The target was a DUF2255 family protein from Actinomycetes. Its binding site combined a short stretch of strand with neighbouring loops and helices, and presented aromatic side chains alongside several arginines.

Target sequence: MVDAAGELSIAVRRPDTSLRRETPIWVVRLNDQVFVRTWYRRESGWFGAALVSGRARVRVPGLTADVTVEDVGSAAADLRAGLDDAYRRKYGSRGAGSMVTDEAAATTLRLAPERPPGL

The starting design was an 80-residue minibinder: MSIREIRDPKAKEELREALRKFKENPSDESLKEFIKEVDRIFDKYGIASEDDKEYFISRIGMIAGEAYRLDGMRELEKLI

Here is the predicted structure of the unmutated complex.
């Protein structure tokens, strides 16, 4: 589902658990894990709020999920290279240029389901 | 919120100038500078909440992947 979606809507939770505005962002999948980056800053906006609360709700066509957020902006070179390639494959080498810079890679979050489905 | 809803003519002029500079030499670096300028202008004129500014910046980033093609530039012009 995430591979086919061109965009993911992310609504980061505030400390009081309410949702911030949904923001459309790009999304990639690597090794069955889901990752996002921002064009904005690490310390503010939806990215900064995600670092504080560690929780968000995400939406793609056919799926709404509550997720936890892990900051992987300092990830090892192998993960960074794999993610940069995933952005280039999905959005094109020219189109993905802004998301494969050192600054963009430093804004990488891994998203994981907050709670597994029943069973 | 779209930039078309921005009524302050000084804010509009600064945003159009920022877009013009990006259009003259589009690159990943000039996109970064464009986004910084949009951020500054929104703060200077009190145009939007932080959430709305982030939404707008995200739209710019996604559309800028098209900026090296004619359609991408036209979409940025519609946004700005």
């Amino acid at each position: 589902m995430v591979d086919a979606a061109g965009e993911l809507s992310i609504a980061v939770r505030r400390p009081d658990t309410s949702l911030r505005r949904e923001t459309p962002i790009w999304v990639v999948r690597l090794n069955d894990q889901v990752f996002v980056r921002t064009w904005y800053r690490r310390e503010s906006g939806w990215f900064g709020a995600a670092l504080v609360s560690g929780r968000a709700r995400v939406r793609v066509p056919g799926l709404t999920a509550d997720v936890t957020v892990e900051d992987v902006g300092s990830a090892a070179a192998d993960l960074r290279a794999g993610l940069d390639d995933a952005y280039r494959r999905k959005y094109g080498s020219r189109g993905a240029g802004s998301m494969v810079t050192d600054e963009a890679a430093a804004t990488t979050l891994r998203l994981a389901p907050e709670r597994p489905p029943g069973l | 919120m779209s930039i078309r809803e921005i009524r302050d003519p000084k804010a509009k002029e600064e945003l159009r100038e920022a877009l013009r500079k990006f259009k003259e030499n589009p690159s990943d670096e000039s996109l970064k500078e464009f986004i910084k300028e949009v951020d500054r202008i929104f703060d200077k004129y009190g145009i939007a909440s932080e959430d709305d500014k982030e939404y707008f910046i995200s739209r710019i980033g996604m559309i800028a992947g098209e900026a090296y093609r004619l359609d991408g530039m036209r979409e940025l012009e519609k946004l700005i």

The binder met the target through its second and third helices. All structures and effects on binding described here came from computer models of the interface, and none was measured. Each mutant was compared with the parent, meaning the best design up to that point, and mutations always refer to binder positions.

K32L+E54M replaced two charged residues. K32, on helix 2, had formed a salt bridge with target E103, while E54, on helix 3, had hydrogen-bonded to target T38 and W46 and rested against Y40, G45 and W46. The pair was predicted to be harmless but no help, and the parent was kept. L32 touched target Y40 and E103, and M54 lay against target T23, T38 and W46. Binder K36 took over the bridge to E103, which may have offset the loss.

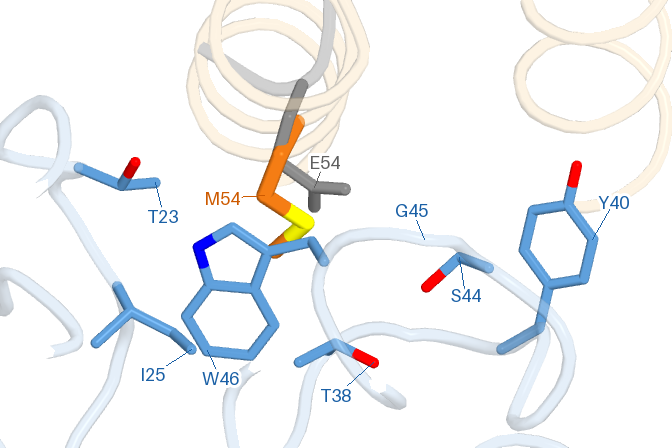
E54M near target T23, T38, Y40 and W46, with the old side chain in gray, the new one in orange and target residues in blue. Dashes in these pictures mark polar contacts in a single prediction; the description keeps to bonds found in a majority of the models.

K32Y+I57L changed the same lysine together with I57, which sat on helix 3 against target Y40. This mutant was predicted to bind worse. It could not be placed reliably on the target, so there were no contacts to show whether the bulky ring or the reshaped aliphatic side chain was responsible.

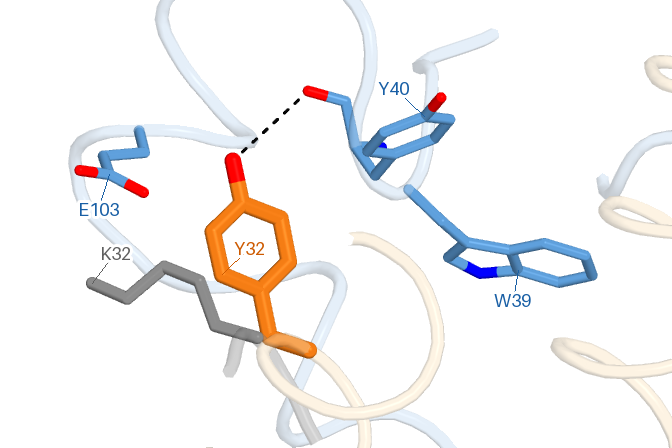
K32Y with target W39, Y40 and E103.

K32H, on its own, put an imidazole in place of the lysine paired with target E103. Predicted binding was essentially unchanged. H32 hydrogen-bonded to E103 and binder K36 again supplied a salt bridge, suggesting that this glutamate did not depend on a lysine at position 32.

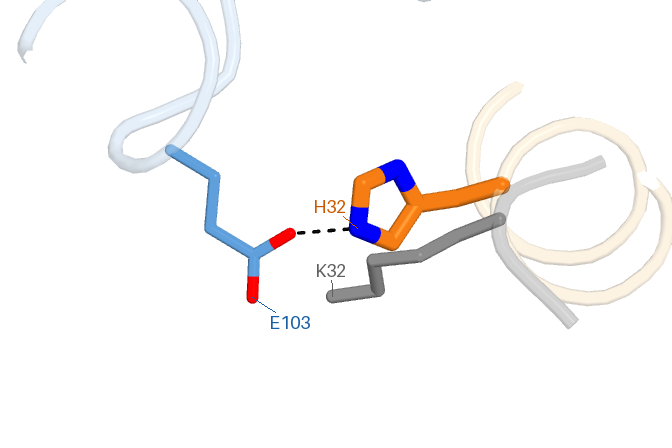
K32H beside target E103.

K32G+D39K removed that side chain entirely and reversed the charge of D39, a helix 2 residue that had hydrogen-bonded to target Y40 and paired with R41. By the model, the mutant was about as likely to bind as the parent, which stayed in place. G32 made no lasting contact, but K39 reached target E103 and the backbone of W39 and Y40, while binder D43 picked up target R41. The charged residues along helix 2 seemed able to trade partners.

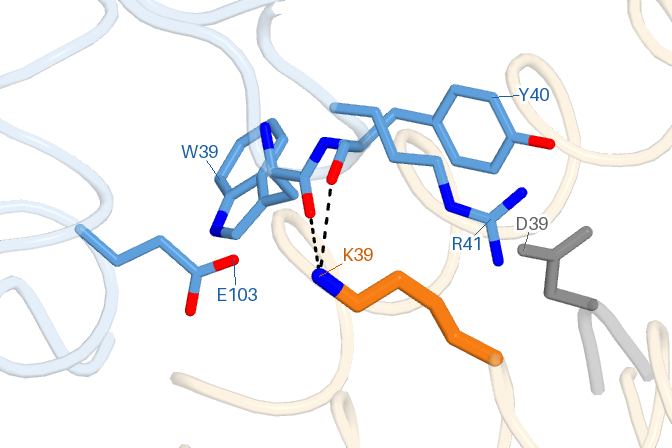
D39K among target W39, Y40, R41 and E103.

E50H+E54Y put rings at two acidic positions on helix 3. E50 had hydrogen-bonded to target Y40, and E54 to target T38 and W46. The combination was predicted to weaken binding severely, and no dependable complex emerged. A tyrosine may have been too large for the space beside target G45 and W46, although neither mutation was tested alone.

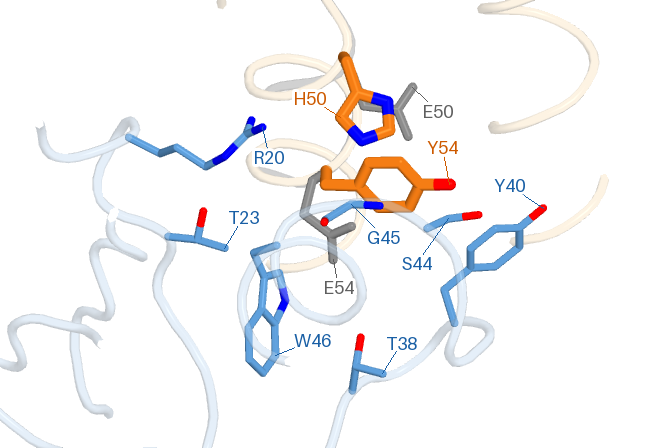
E50H+E54Y with target R20, T38, Y40, G45 and W46.

In D28N+K53M, the original aspartate on helix 2 had touched target G97 and hydrogen-bonded to the S98 backbone, and the lysine on helix 3 had hydrogen-bonded to target Y40. The mutant was much less likely to bind, by the model. Each mutation removed a charge, but without a trustworthy bound structure the cause remained open.

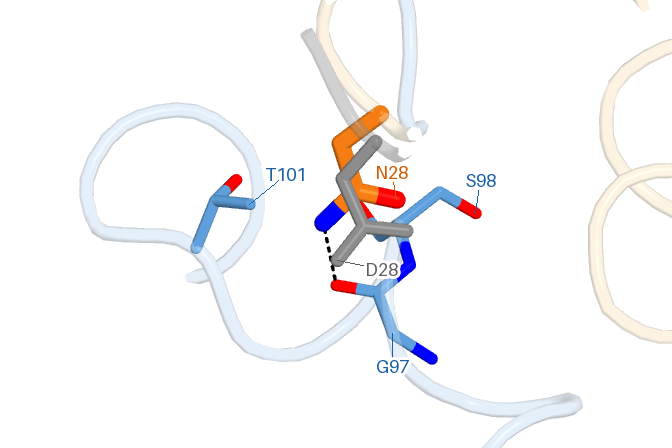
D28N near target G97, S98 and T101.

I35Y enlarged a helix 2 side chain that had leaned on target W39. It was predicted to be harmful, and the binder's position became uncertain. A compact aliphatic group plausibly fitted against the tryptophan better than a long ring with a polar tip.

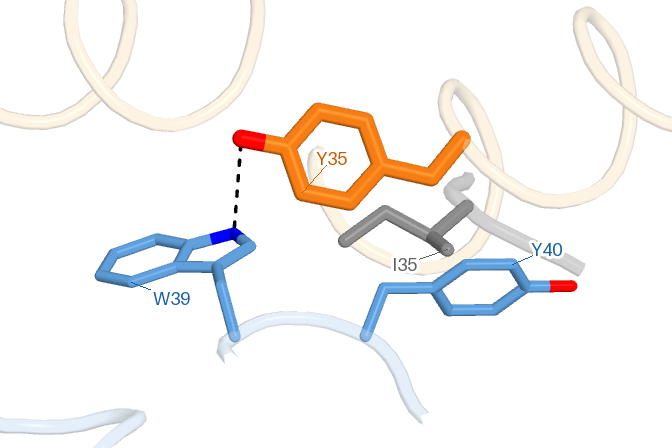
I35Y next to target W39 and Y40.

D39G+M62R stripped away the side chain engaging target Y40 and R41 and replaced M62, which had stretched from helix 3 across target E7, P24, I25, W26 and W39. This design was predicted to bind far worse and gave no reliable docked arrangement. Arginine could have been costly to bury on that largely nonpolar patch, and glycine could have loosened helix 2.

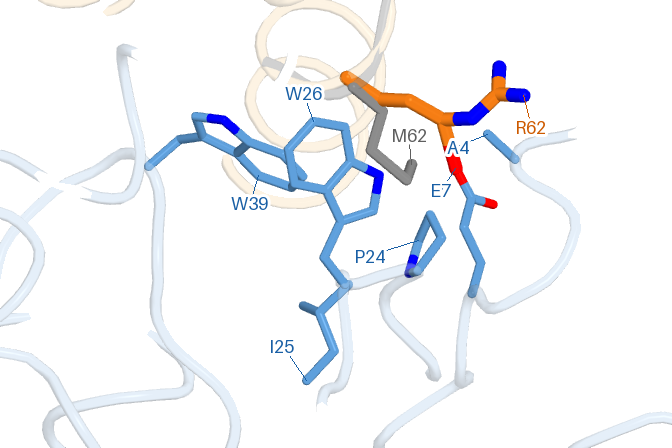
M62R facing target E7, P24, I25, W26 and W39.

M62I put a shorter, branched hydrophobic residue on the patch that methionine had covered. The mutation was predicted to strengthen binding, and this mutant became the parent. I62 kept target E7, P24 and W39 while giving up I25 and W26, and binder E54 gained a salt bridge to target R20. Since its footprint was smaller, the isoleucine may have helped by fitting more snugly or by having less flexibility to lose.

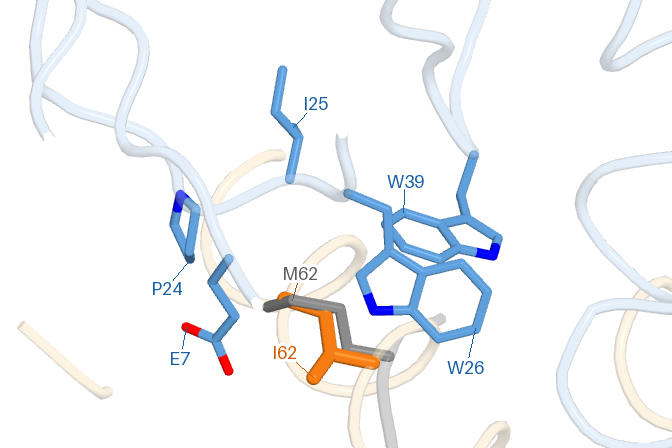
M62I with target E7, P24, I25, W26 and W39.

D39F+E54L made two acidic positions hydrophobic. D39 had contacted target Y40 and R41, and E54 by then bridged to target R20 as well as hydrogen-bonding to W46. The pair was predicted to be very harmful, with no credible binding geometry. Lost polar contacts were a possible cause, but earlier mutants had tolerated K39 and M54, so the shapes of the new residues or the loss of both acids at once may have mattered more.

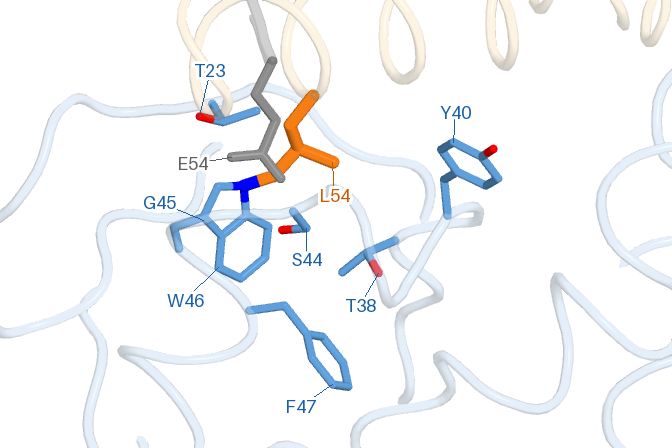
E54L amid target T23, T38, Y40, G45 and W46.

S58V+I62M altered S58, whose hydroxyl had bonded to the backbone of target P24, and restored methionine where I62 met target E7, P24 and W39. Predicted binding fell sharply, and the model did not settle on a complex. The reversion undid an earlier gain, and valine probably added to the cost because its side chain cannot form that hydrogen bond.

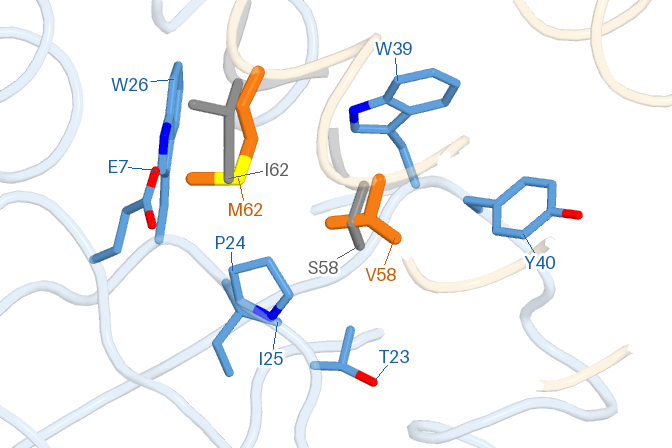
S58V+I62M around target E7, T23, P24 and W39.

R59W+I62M combined the same reversion with a change at R59, which had paired with target E7 and lain against P24. This mutant too was predicted to bind much worse. Its contacts could not be established, but tryptophan would have removed the salt bridge and might have crowded the proline.

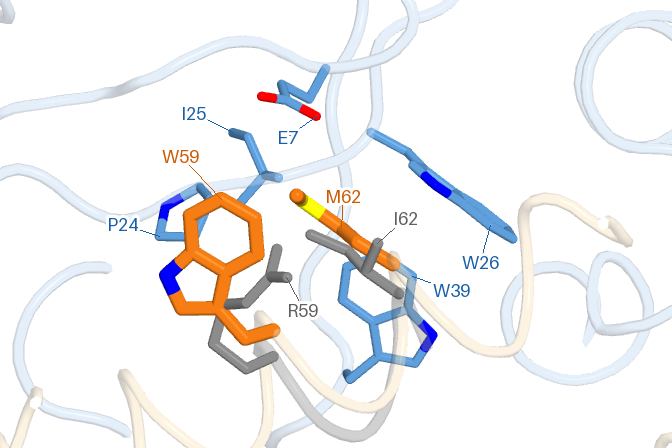
R59W+I62M with target E7, P24, W26 and W39.

D51E+G65A added a carbon at each of two helix 3 positions. D51 had bridged to target R20 and touched R21, whereas G65 had only grazed target W26 and G95. The mutant was less likely to bind, by the model. E51 reached both R14 and R20 of the target and A65 pressed on W26, but binder E54 lost a hydrogen bond and its packing with target W46. The added bulk may have nudged the helix out of position.

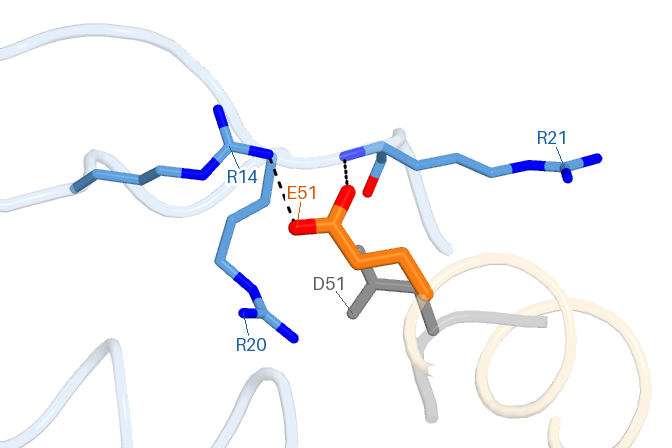
D51E beside target R14, R20 and R21.

S58T+I62T placed threonines at the serine bonded to target P24 and the isoleucine touching target E7, P24 and W39. The mutations were predicted to weaken binding greatly, leaving no well-defined interface. Threonine preserved the hydroxyl at 58, so its extra methyl there, or its polarity and smaller size at 62, could have been to blame.

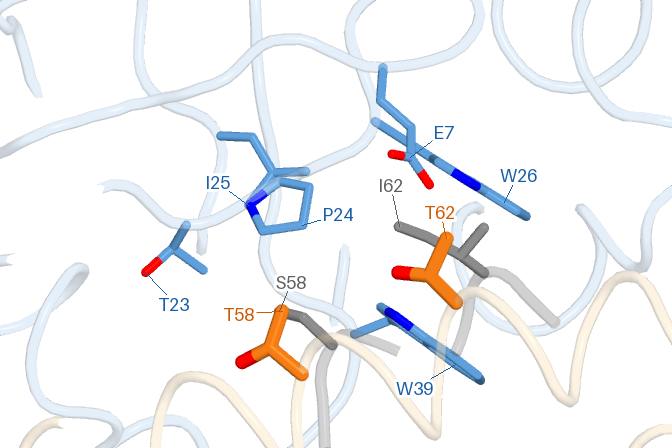
S58T+I62T near target E7, T23, P24 and W39.

D28S+E54D shortened two side chains. D28 had rested on target G97, and E54 had engaged target R20, Y40, G45 and W46. The pair was predicted to be helpful, and both mutations were carried forward. S28 touched target S98. D54 held on to target R20 and the W46 backbone and added a salt bridge to R42, which binder E50 also engaged, while binder E50 and K53 let go of target Y40. The shorter acid may have seated this end of helix 3 better among the arginines, though the contribution of S28 was not separated.

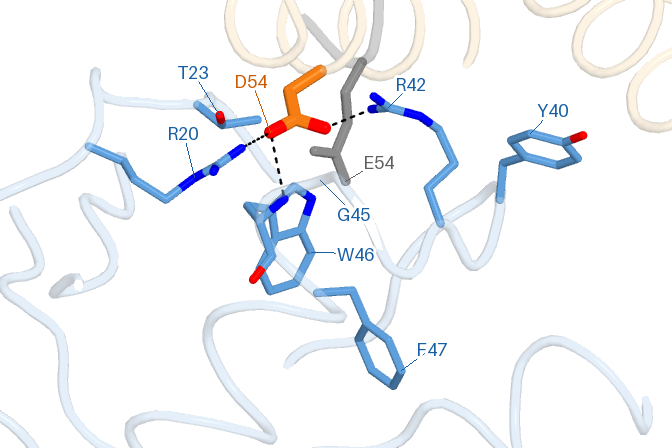
E54D with target R20, T23, R42, G45 and W46.

D54N neutralized the aspartate that bridged target R20 and R42 while keeping its size. It was predicted to be harmless, with no gain, so D54 was retained. N54 lost both bridges but still hydrogen-bonded to the target W46 backbone, and binder D39 and E50 recovered contacts with target R41 and Y40, respectively. Fit and the backbone hydrogen bond therefore seemed more important here than charge.

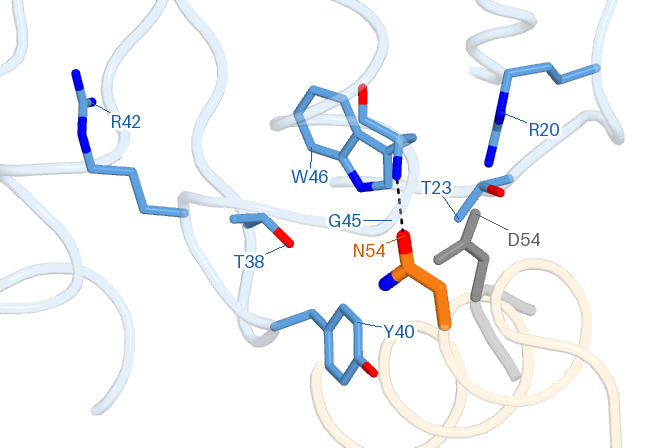
D54N among target R20, Y40, R42, G45 and W46.

G65A, this time alone, added a methyl where glycine had only brushed target W26 and G95. The mutant was predicted to bind worse. A65 contacted W26, and the contacts of helix 2 rearranged, with binder I35 and D39 no longer packing against target Y40. Glycine apparently allowed a close approach that even alanine disturbed, which could also account for the D51E+G65A result.

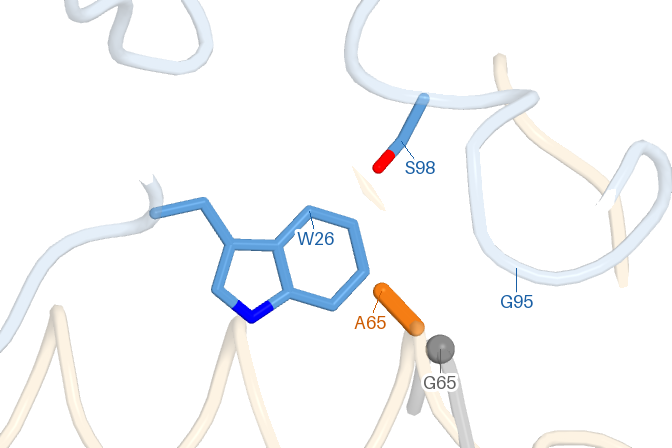
G65A with target W26, G95 and S98.

E50P+D51M removed two acids near the start of helix 3. E50 had paired with target R42 and hydrogen-bonded to S44, and D51 had paired with target R20 and touched R21. The change was predicted to weaken binding. P50 offered only a backbone hydrogen bond to R42, and M51 lay along R20 and R21 without balancing their charge. The missing salt bridges were the likely cost.

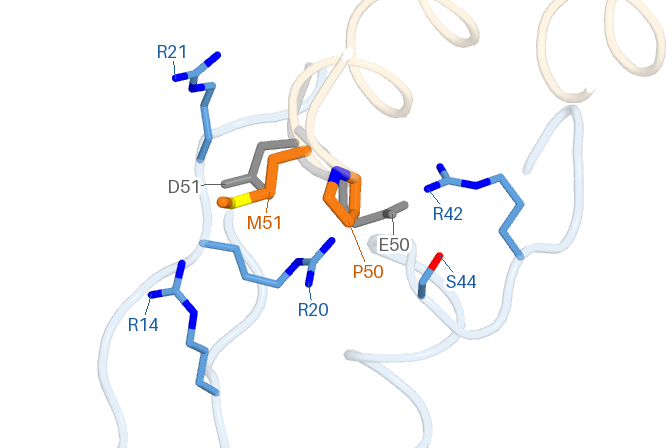
E50P+D51M near target R20, R21, R42 and S44.

D43E+Y68L lengthened a helix 2 acid that had no persistent target contact and replaced Y68, which had lain against target R94 and G95 and bonded to R94 through its own backbone. The mutant was more likely to bind, by the model, and became the parent. E43 still made no lasting contact, L68 kept both interactions with R94, and binder R69 came to rest on target G92. The smaller leucine may have let the end of helix 3 settle against this loop, but the contacts did not clearly explain the gain or assign it to either mutation.

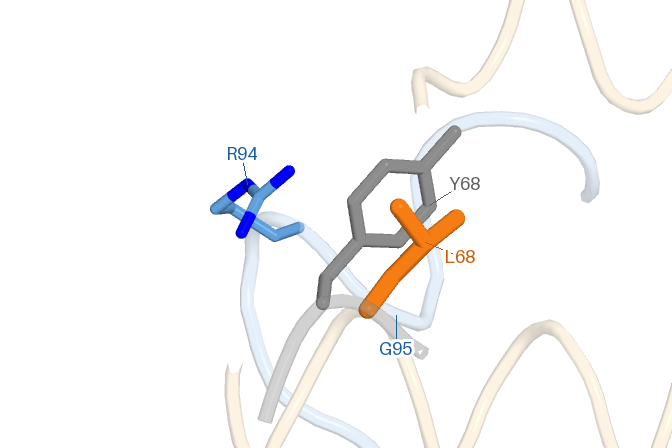
Y68L beside target R94 and G95.

The best design overall was D28S+D43E+E54D+M62I+Y68L. It was predicted to bind far better than the starting design, and its interface was modelled with confidence.

Final sequence: MSIREIRDPKAKEELREALRKFKENPSSESLKEFIKEVDRIFEKYGIASEDDKDYFISRIGIIAGEALRLDGMRELEKLI

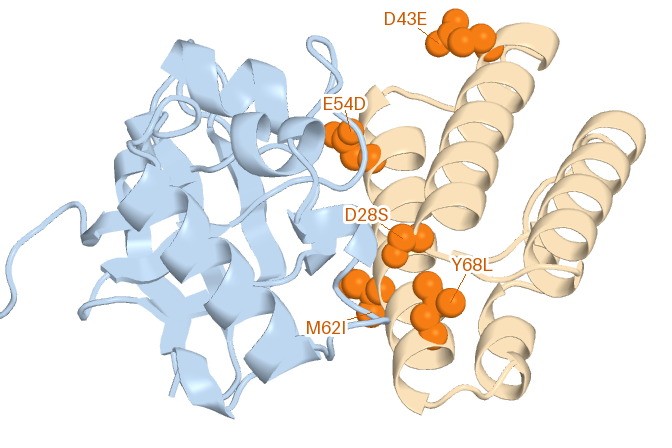
The final complex, with the target in pale blue, the binder in pale orange and side chains that differ from the start as orange spheres.

Taken together, the predictions favored a binder whose helix 3 carried most of the interface with closely fitting side chains. At one end, they favored acids at 50 and 51 facing target R42, R20 and R14, and a short polar residue at 54, aspartate or asparagine, bonded to the target W46 backbone. In the middle, the preferred set was serine at 58 against the target P24 backbone, arginine at 59 paired with target E7, isoleucine at 62 on target P24 and W39, and glycine at 65 beside target W26. Leucine at 68 suited the loop around target R94. The evidence was most direct for positions 54, 62 and 65, since the others changed only in pairs.

On helix 2, the predictions favored isoleucine over tyrosine at 35 against target W39, while position 32 accepted several residues when another lysine could reach target E103. The changes to avoid were added bulk at 35 or 65 and, on the evidence of double mutants, polar or charged residues at 62, branching at 58, tyrosine or leucine at 54, tryptophan at 59, and removal of both acids at 50 and 51.